# Designing a nanobody against a nucleotidyltransferase domain

The target is a bacterial nucleotidyltransferase domain-containing protein.

Target sequence: MKPDSPTIAELVQRIVAVANPVRIILFGSAAREEMTPDSDLDVLVVVPEGQHRRRTAGKIYMNLIGFGTPVDVVVATEDDLQRYGDNFSLVYYPVLREGKEVYAAS

Starting nanobody, numbered sequentially along the chain: EVQLVESGGGLVQAGGSLRLSCAASGFTVSDYYMYWYRQAPGKEREWVAAISSDGRINYADSVKGRFTISRDNSKNTVYLQMNSLKPEDTAVYYCNVLRYNSSGVLVAYWGQGTQVTVSS

The predicted pose of the binder on its target:
Amino acid sequence: MKPDSPTIAELVQRIVAVANPVRIILFGSAAREEMTPDSDLDVLVVVPEGQHRRRTAGKIYMNLIGFGTPVDVVVATEDDLQRYGDNFSLVYYPVLREGKEVYAAS
Amino acid sequence: EVQLVESGGGLVQAGGSLRLSCAASGFTVSDYYMYWYRQAPGKEREWVAAISSDGRINYADSVKGRFTISRDNSKNTVYLQMNSLKPEDTAVYYCNVLRYNSSGVLVAYWGQGTQVTVSS
Repeated sequence: MKPDSPTIAELVQRIVAVANPVRIILFGSAAREEMTPDSDLDVLVVVPEGQHRRRTAGKIYMNLIGFGTPVDVVVATEDDLQRYGDNFSLVYYPVLREGKEVYAAS
Repeated sequence: EVQLVESGGGLVQAGGSLRLSCAASGFTVSDYYMYWYRQAPGKEREWVAAISSDGRINYADSVKGRFTISRDNSKNTVYLQMNSLKPEDTAVYYCNVLRYNSSGVLVAYWGQGTQVTVSS
């Protein structure tokens, strides 16, 4: 199943409201268009260097209260992706190969 | 073409009030989330308030109870009523909207901003 466009737009808009992402990338079953009713939305939120990853994730999770679909949020910098993107045991590996960009800062 | 024009900023004493306007053209404000952000010198841009297409309203904790977002669809305009202003509210205030580009990616469109200065 493909995630519905209004749901993704809402997710993006809630993330952008509390963080300054460079881009937001869907991955996992949503990016592969293989969602079931039990599927979570998996997102990578790419932020500028120097931002606090855990604090940013916390602000995002707080702004997703009541969203209606479970969301797994990973916050990373471009340096994280460069350093760890080829490690097949880490979350960045599938994101960089199967991820679908849904937001870009202009 | 999409345009957002903020107005209503100025210099005000602490405890005072201002009403900001964001006049939109090129789209209908009631079809989209509309946001107010602010940016003080040397700081990251910070979300202030949002109104959803179906009328849900959220505020940043720092402004709850003091600021009110609203819209007037007949004027295609979004407002930010700011009461009980404090010096820490000093910033350039922006409105924005997220819209899809030709590749199906959401991208932010910003106005030019309006300066709010709160003196003690």

All structures and binding outcomes here are computed, and none has been tested by experiment.

## The helix face and its edge

Problem: The first mutant combines Y35→G and Y100→F. Binder Y35 hydrogen-bonds to the backbone of target Q13 and rests on A17, while binder Y100 hydrogen-bonds to target S5. Is this mutant predicted to bind more strongly than the starting design?

Solution: No, far more weakly, and its placement is uncertain. Both hydroxyl groups and one ring disappear, so either replacement could be responsible.

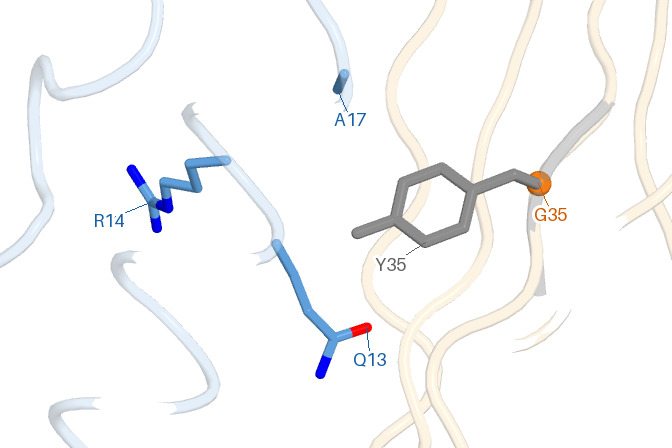
Y35→G is overlaid on the earlier pose near target Q13, R14 and A17, with the old side chain gray, the new residue orange and the target blue. Only one of the repeated predictions is pictured each time, with dashes for its possible hydrogen bonds; the description keeps to bonds found in a majority of the models.

Problem: Binder Y33 hydrogen-bonds to target E10 and lies against E10 and Q13; binder S52 has no consistent contact. Is Y33→W with S52→L a predicted upgrade or downgrade?

Solution: A large downgrade, with no reliable binding arrangement. Tryptophan lacks tyrosine's hydroxyl, and either larger side chain might crowd the site.

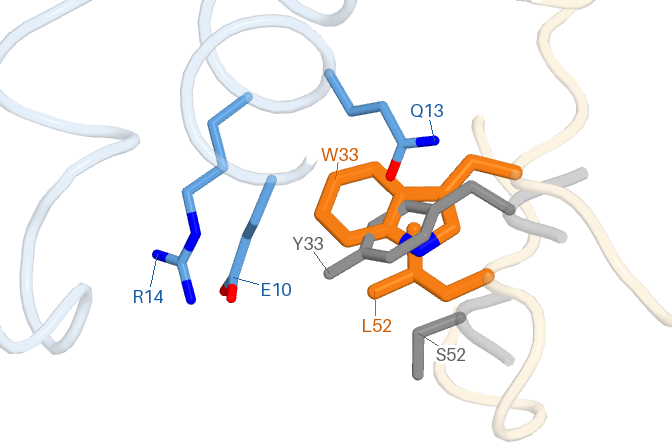
Y33→W and S52→L are shown with target E10, Q13 and R14.

Problem: Binder R56 sits near the similarly charged target R14, and binder A108 grazes target Y103. Does R56→D with A108→R reduce predicted affinity?

Solution: Yes, sharply, and the model finds no convincing fit. Aspartate should remove the charge repulsion, but a bulky arginine at 108 might outweigh any benefit.

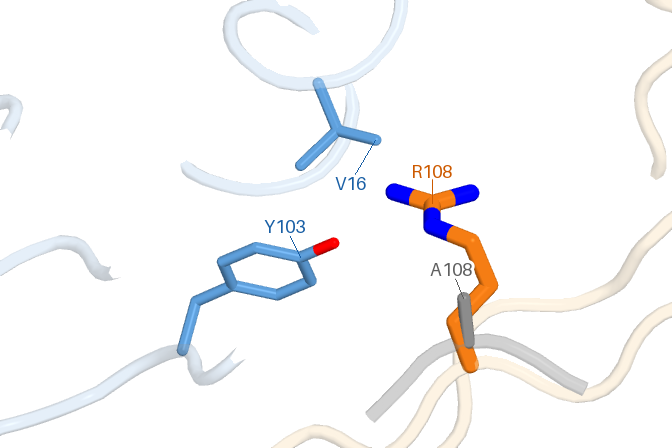
A108→R is overlaid on the earlier pose beside target V16 and Y103.

Problem: V29→I changes a binder residue with no regular target contact, and Y100→W changes the hydrogen-bond partner of target S5. What would you expect the pair to do to binding?

Solution: Probably strengthen it, and this mutant becomes the best design so far. Binder W100 lies across target S5, I8 and A9, and binder L106 gains contact with target Y103. The broader ring plausibly covers more nonpolar helix surface, although an indirect contribution from I29, still off the interface, cannot be excluded.

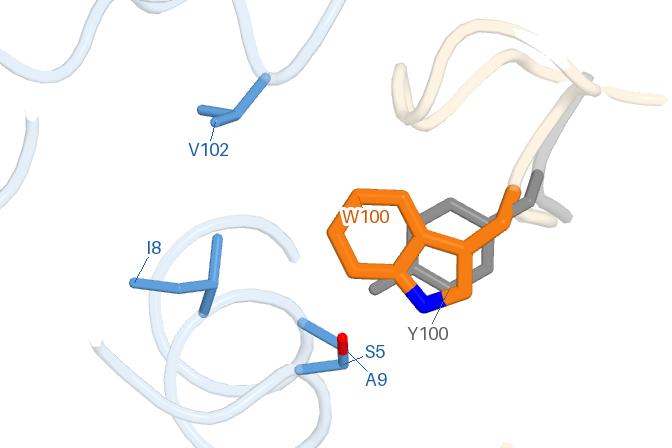
Y100→W is shown with target S5, I8, A9 and V102.

Problem: In that design, binder I57 stays off the target and binder A108 only brushes target A104. What is your verdict on I57→T with A108→G: a predicted help, a hindrance or neither?

Solution: A large help, and both are carried forward with I29 and W100. Neither new residue touches the target consistently, so contacts do not explain the gain. Glycine might let the CDR3 loop settle more comfortably, but its effect is not separated from threonine's.

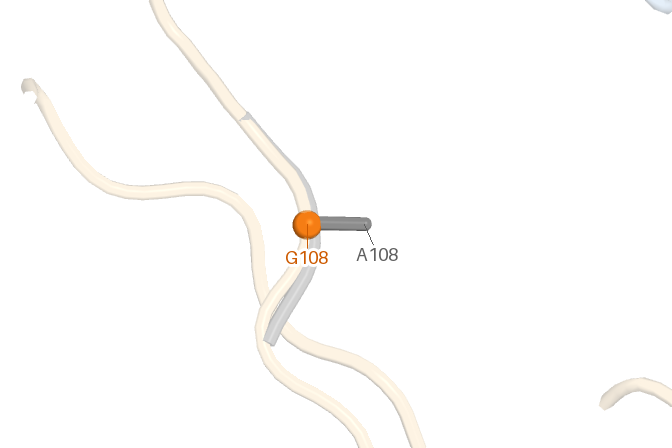
A108→G is shown with no target residue close enough to draw.

Problem: Binder Y33 now spans target E10, Q13, R14 and A17, hydrogen-bonding to E10 and, through its own backbone, to Q13. Binder Y35 bonds to the target's Q13 backbone and meets V16 and A17. Should Y33→G with Y35→R be considered a predicted downgrade?

Solution: Yes, a severe one, with no dependable placement. Removing both rings probably strips away much of the surface that fits the helix.

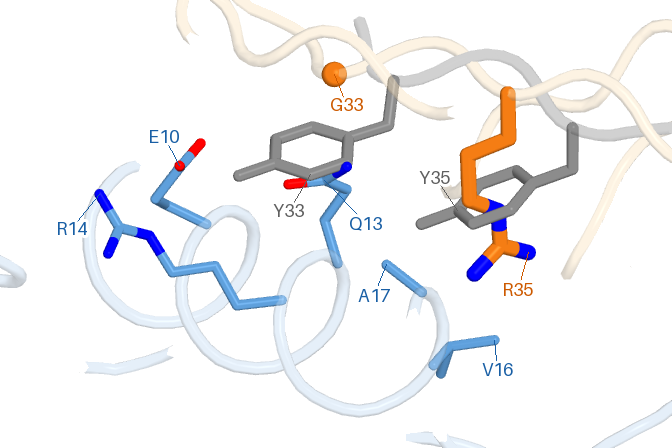
Y33→G and Y35→R are shown with target E10, Q13, R14, V16 and A17.

Problem: Y33→N replaces that same helix-facing tyrosine, and G108→T replaces a binder glycine with no steady partner. Is this mutant predicted to bind more strongly than the best design so far?

Solution: No, much more weakly, and its contacts are unresolved. Asparagine can hydrogen-bond but probably lacks the ring's reach, while branched threonine may restrict the loop.

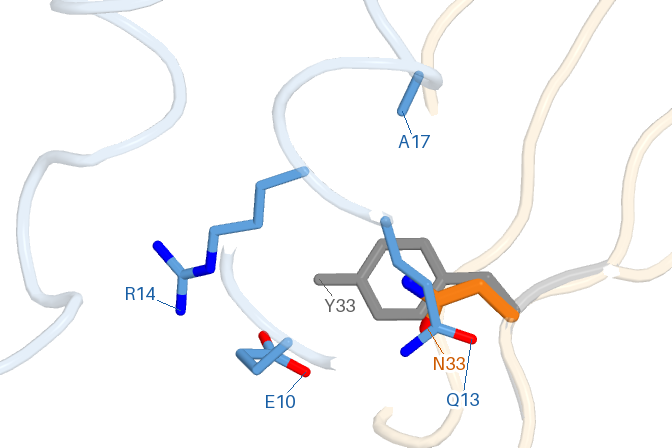
Y33→N is overlaid on the earlier pose near target E10, Q13, R14 and A17.

## The strand pairing and the surrounding loops

Problem: Binder N58 touches target V18. Binder L106 nestles against target A9 and V12, while its backbone hydrogen-bonds to those of target V102 and A104. Is N58→A with L106→V a predicted upgrade or downgrade?

Solution: A steep downgrade, without a well-defined complex. Both side chains shorten, and valine may fail to reach the helix from the paired strand.

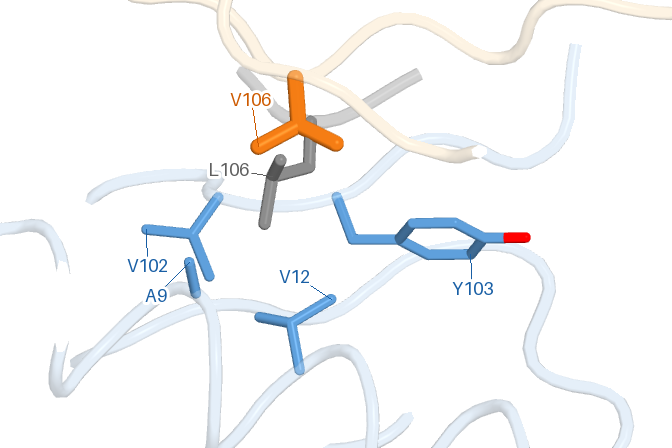
L106→V is overlaid on the earlier pose among target A9, V12, V102 and Y103.

Problem: Binder Y33 covers the helix around target Q13, whereas binder G104 only skims target E101 and V102. Does Y33→P with G104→N reduce predicted affinity?

Solution: Yes, greatly, and the nanobody shifts. Its P33 has no lasting contact, and its N104 just grazes target E101. Binder Y35 now leans on target Q13 but loses its hydrogen bond and its hold on V16 and A17. New contacts, including a backbone bond from binder G108 to target A104, apparently cannot make up for the loosened grip on the helix.

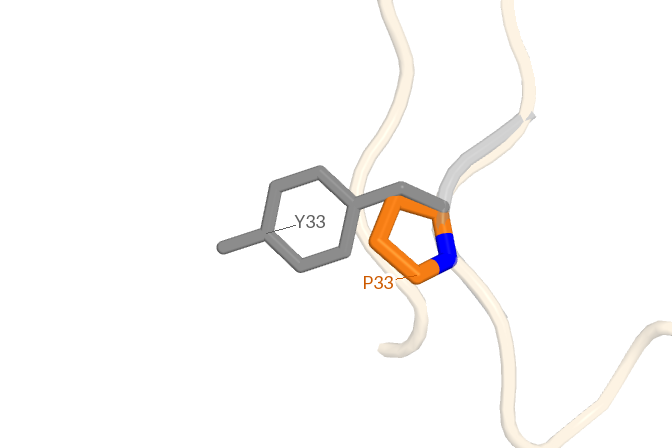
Y33→P is shown with the old binder overlaid on the new pose and no target residue close enough to draw.

Problem: Binder Y32 lightly touches target Q13, and binder T57 has no stable contact. What would you expect Y32→R with T57→P to do to binding?

Solution: Probably strengthen it, and both join the best design so far. Binder R32 still only brushes Q13 and P57 stays off the target, so the contacts offer no explanation. Proline might stiffen CDR2, or arginine might improve longer-range electrostatics.

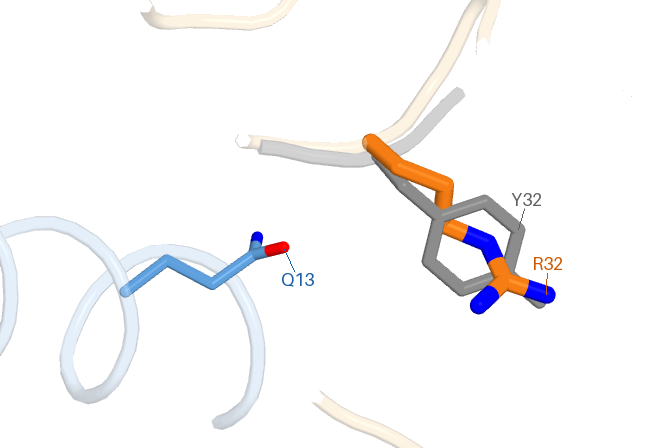
Y32→R is shown beside target Q13.

Problem: Binder L98 fits against target Q13, V16 and Y103, and binder L106 against target A9 and V12. Is L98→F with L106→F a predicted help, a hindrance or neither?

Solution: A major hindrance, leaving the binding geometry uncertain. Both positions remain hydrophobic, which suggests that one or both rings are too large or rigid for the space between helix and strand.

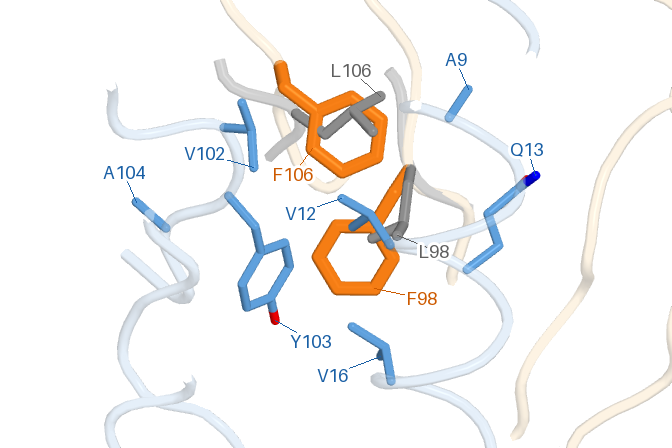
L98→F and L106→F are overlaid on the earlier pose near target A9, V12, Q13, V16 and Y103.

Problem: R56→L removes the binder's positive charge near target R14, and L106→T changes its contact with target A9 and V12. Should this count as a predicted downgrade?

Solution: Yes, a large one, with no trustworthy placement. Small, polar threonine probably suits that nonpolar patch poorly. Whether removing the charge would help by itself remains open.

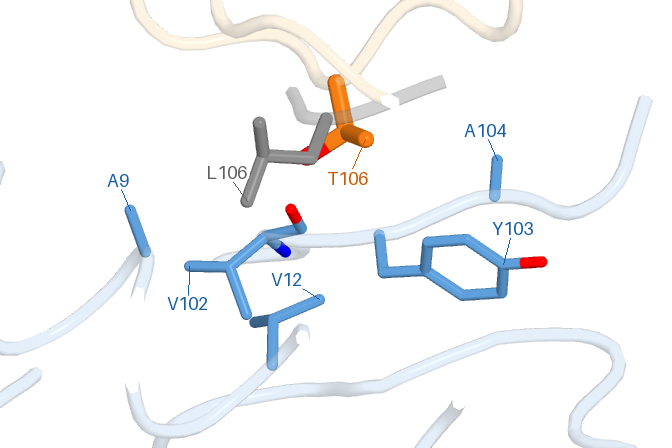
L106→T is overlaid on the earlier pose near target A9, V12, V102, Y103 and A104.

Problem: N58→W enlarges the binder residue on target V18, and L106→W enlarges the one on target A9 and V12. Is this mutant predicted to bind more strongly than the best design so far?

Solution: No, far more weakly. Binder W58 adds target A17 and a hydrogen bond to N63. Binder W106 keeps leucine's contacts, presses on target V102 and Y103, and bonds to the P3 backbone. However, binder W100 leaves target S5 and I8 for P3 and D4, suggesting that the extra contacts come at the price of displacing a well-seated neighbor.

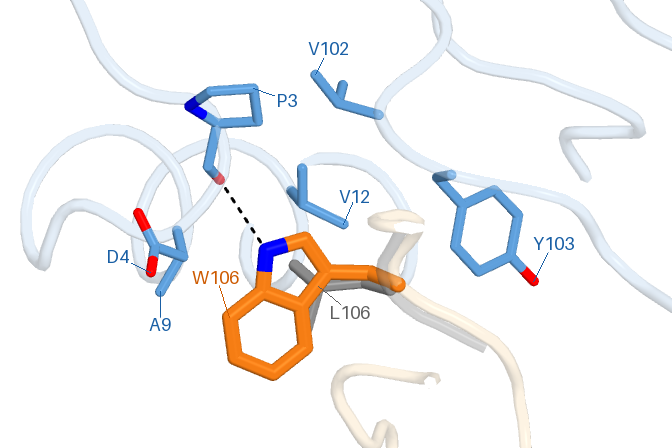
L106→W is shown with target P3, D4, A9, V12, V102 and Y103.

Problem: L106→W, at the same spot over target A9 and V12, now comes with Y33→H, which replaces the binder's partner for target E10. Is this a predicted upgrade or downgrade?

Solution: A heavy downgrade, and no clear arrangement emerges. Tryptophan at 106 has now lost in two pairings, which casts suspicion on its bulk, though histidine may also fall short of E10.

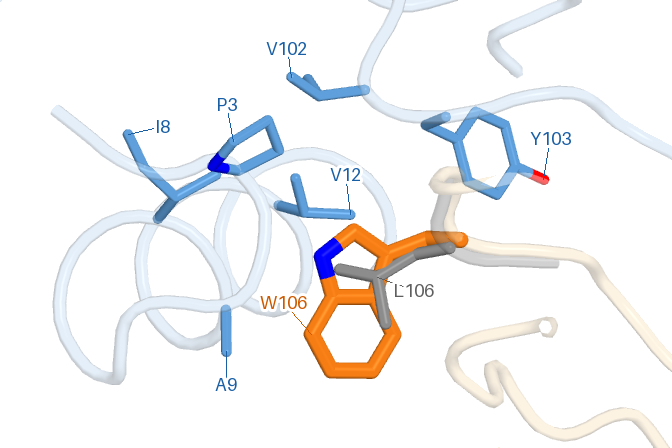
L106→W is shown with target P3, I8, A9, V12, V102 and Y103.

## The aromatic side chains along the helix

Problem: Binder W100 covers target S5, I8 and A9, and binder G108 now just reaches target A104. Does W100→R with G108→S reduce predicted affinity?

Solution: Yes, substantially, and the new contacts cannot be assigned. A charged side chain is probably a poor substitute for a broad ring on this largely nonpolar patch, and serine may limit backbone freedom.

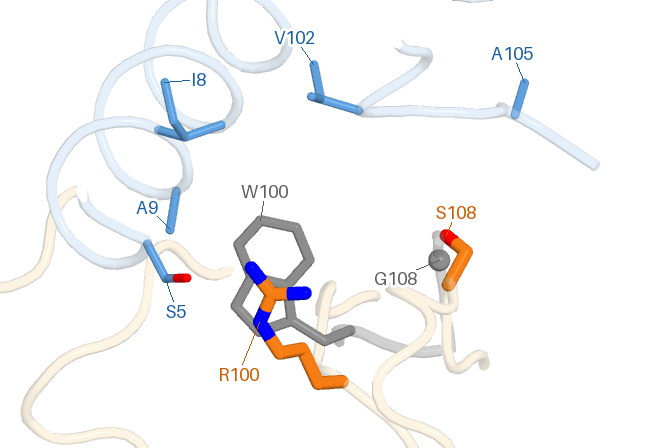
W100→R and G108→S are overlaid on the earlier pose near target S5, I8, A9, V102 and A105.

Problem: Binder Y33 lies along target E10, Q13, R14 and A17, with binder N58 on target V18. What would you expect Y33→T with N58→F to do to binding?

Solution: Probably weaken it greatly; the modelled complex is unreliable. Threonine retains a hydroxyl but is likely too short to stand in for tyrosine, and phenylalanine's share in the loss is unknown.

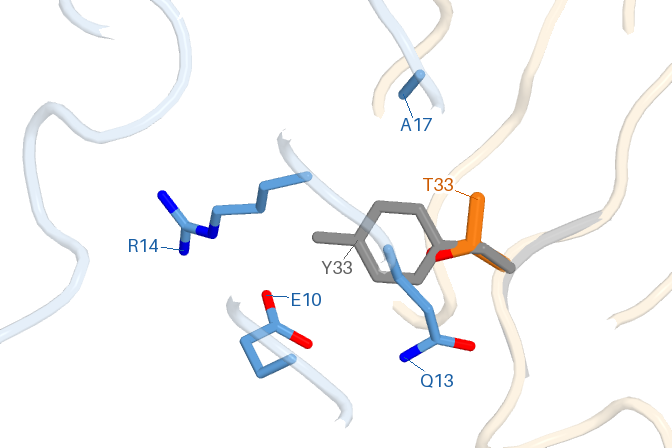
Y33→T is overlaid on the earlier pose beside target E10, Q13, R14 and A17.

Problem: Binder Y33 and Y35 hydrogen-bond to target E10 and the Q13 backbone, respectively. What is your verdict on Y33→D with Y35→W: a predicted help, a hindrance or neither?

Solution: A serious hindrance. The binder moves, leaving its D33 without a regular partner and its W35 against target Q13. Binder A50 and N58 lose target A17 and V18, while binder Y37 picks up A17 and binder E44 forms a salt bridge with target K59. Aspartate may be repelled by E10, and tryptophan may not fit tyrosine's place.

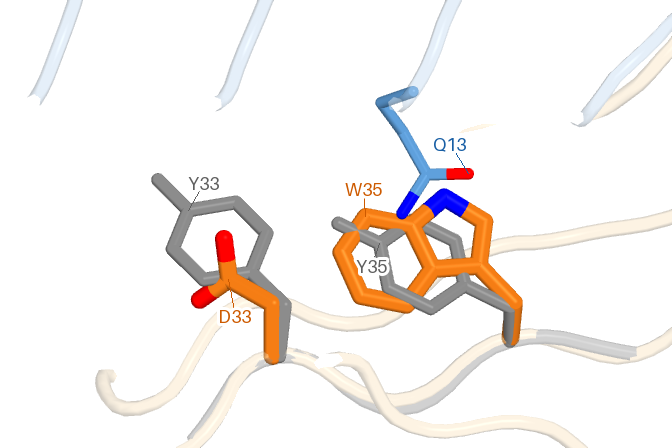
Y33→D and Y35→W are shown near target Q13, with the old binder overlaid on the new pose.

Problem: Y33→H changes the binder's ring beside target E10, and V105→M changes its contact with target E101, V102 and Y103. Should this be considered a predicted downgrade?

Solution: Yes, a large one, with no settled fit. Histidine may cover too little helix, and flexible methionine may support a strand less well than valine.

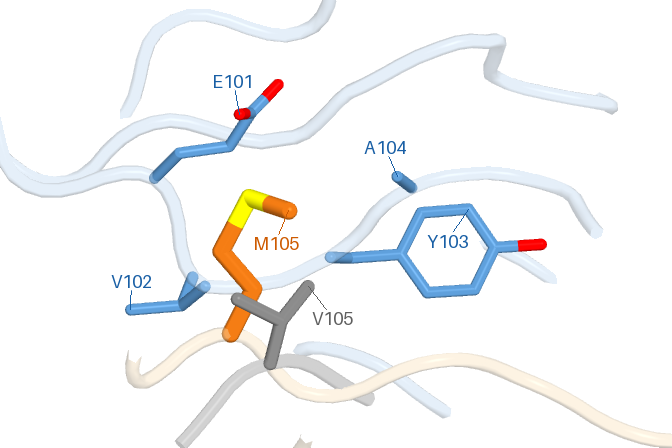
V105→M is shown with target E101, V102, Y103 and A104.

Problem: Y33→H, again facing target E10, is paired with W100→Q, which replaces the binder's ring on target S5, I8 and A9. Is this mutant predicted to bind more strongly than the best design so far?

Solution: No, far more weakly, and its position is doubtful. Both replacements are smaller and more polar, so they probably bury less of the helix.

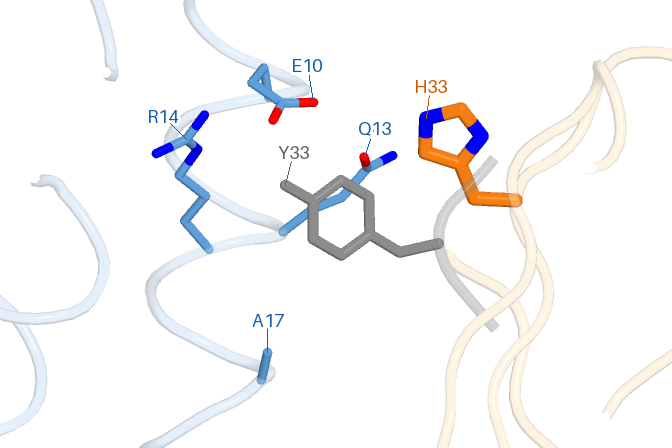
Y33→H is shown with target E10, Q13, R14 and A17.

## The whole interface

The best design overall carries V29→I, Y32→R, I57→P (by way of threonine), Y100→W and A108→G. It is predicted to bind far better than the start, with a confidently modelled interface.

Final sequence: EVQLVESGGGLVQAGGSLRLSCAASGFTISDRYMYWYRQAPGKEREWVAAISSDGRPNYADSVKGRFTISRDNSKNTVYLQMNSLKPEDTAVYYCNVLRWNSSGVLVGYWGQGTQVTVSS

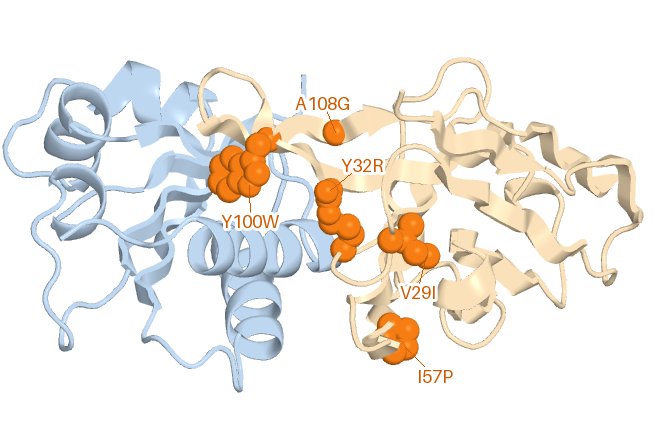
The final complex shows the target in pale blue and the binder in pale orange, with side chains that differ from the start as orange spheres.

The predictions favor a binder that covers the target's helix with aromatic rings and pairs with the neighboring strand. On the helix, they favor tyrosines at binder 33 and 35, which combine broad contact with hydrogen bonds to target E10 and Q13, and tryptophan at binder 100 over target S5, I8 and A9. Along the strand, they favor moderately sized aliphatic residues: binder L98, V105 and L106, the last also pairing its backbone with target V102 and A104.

At the margins, the favored binder has I29, R32, P57 and G108, which make little or no contact and may act indirectly. Because replacements always come in pairs, each single-position preference is an inference. With that caution, the predictions argue against replacing binder Y33 or Y35, shrinking or enlarging L106, putting a flexible polar side chain at 100, or adding bulk at 108.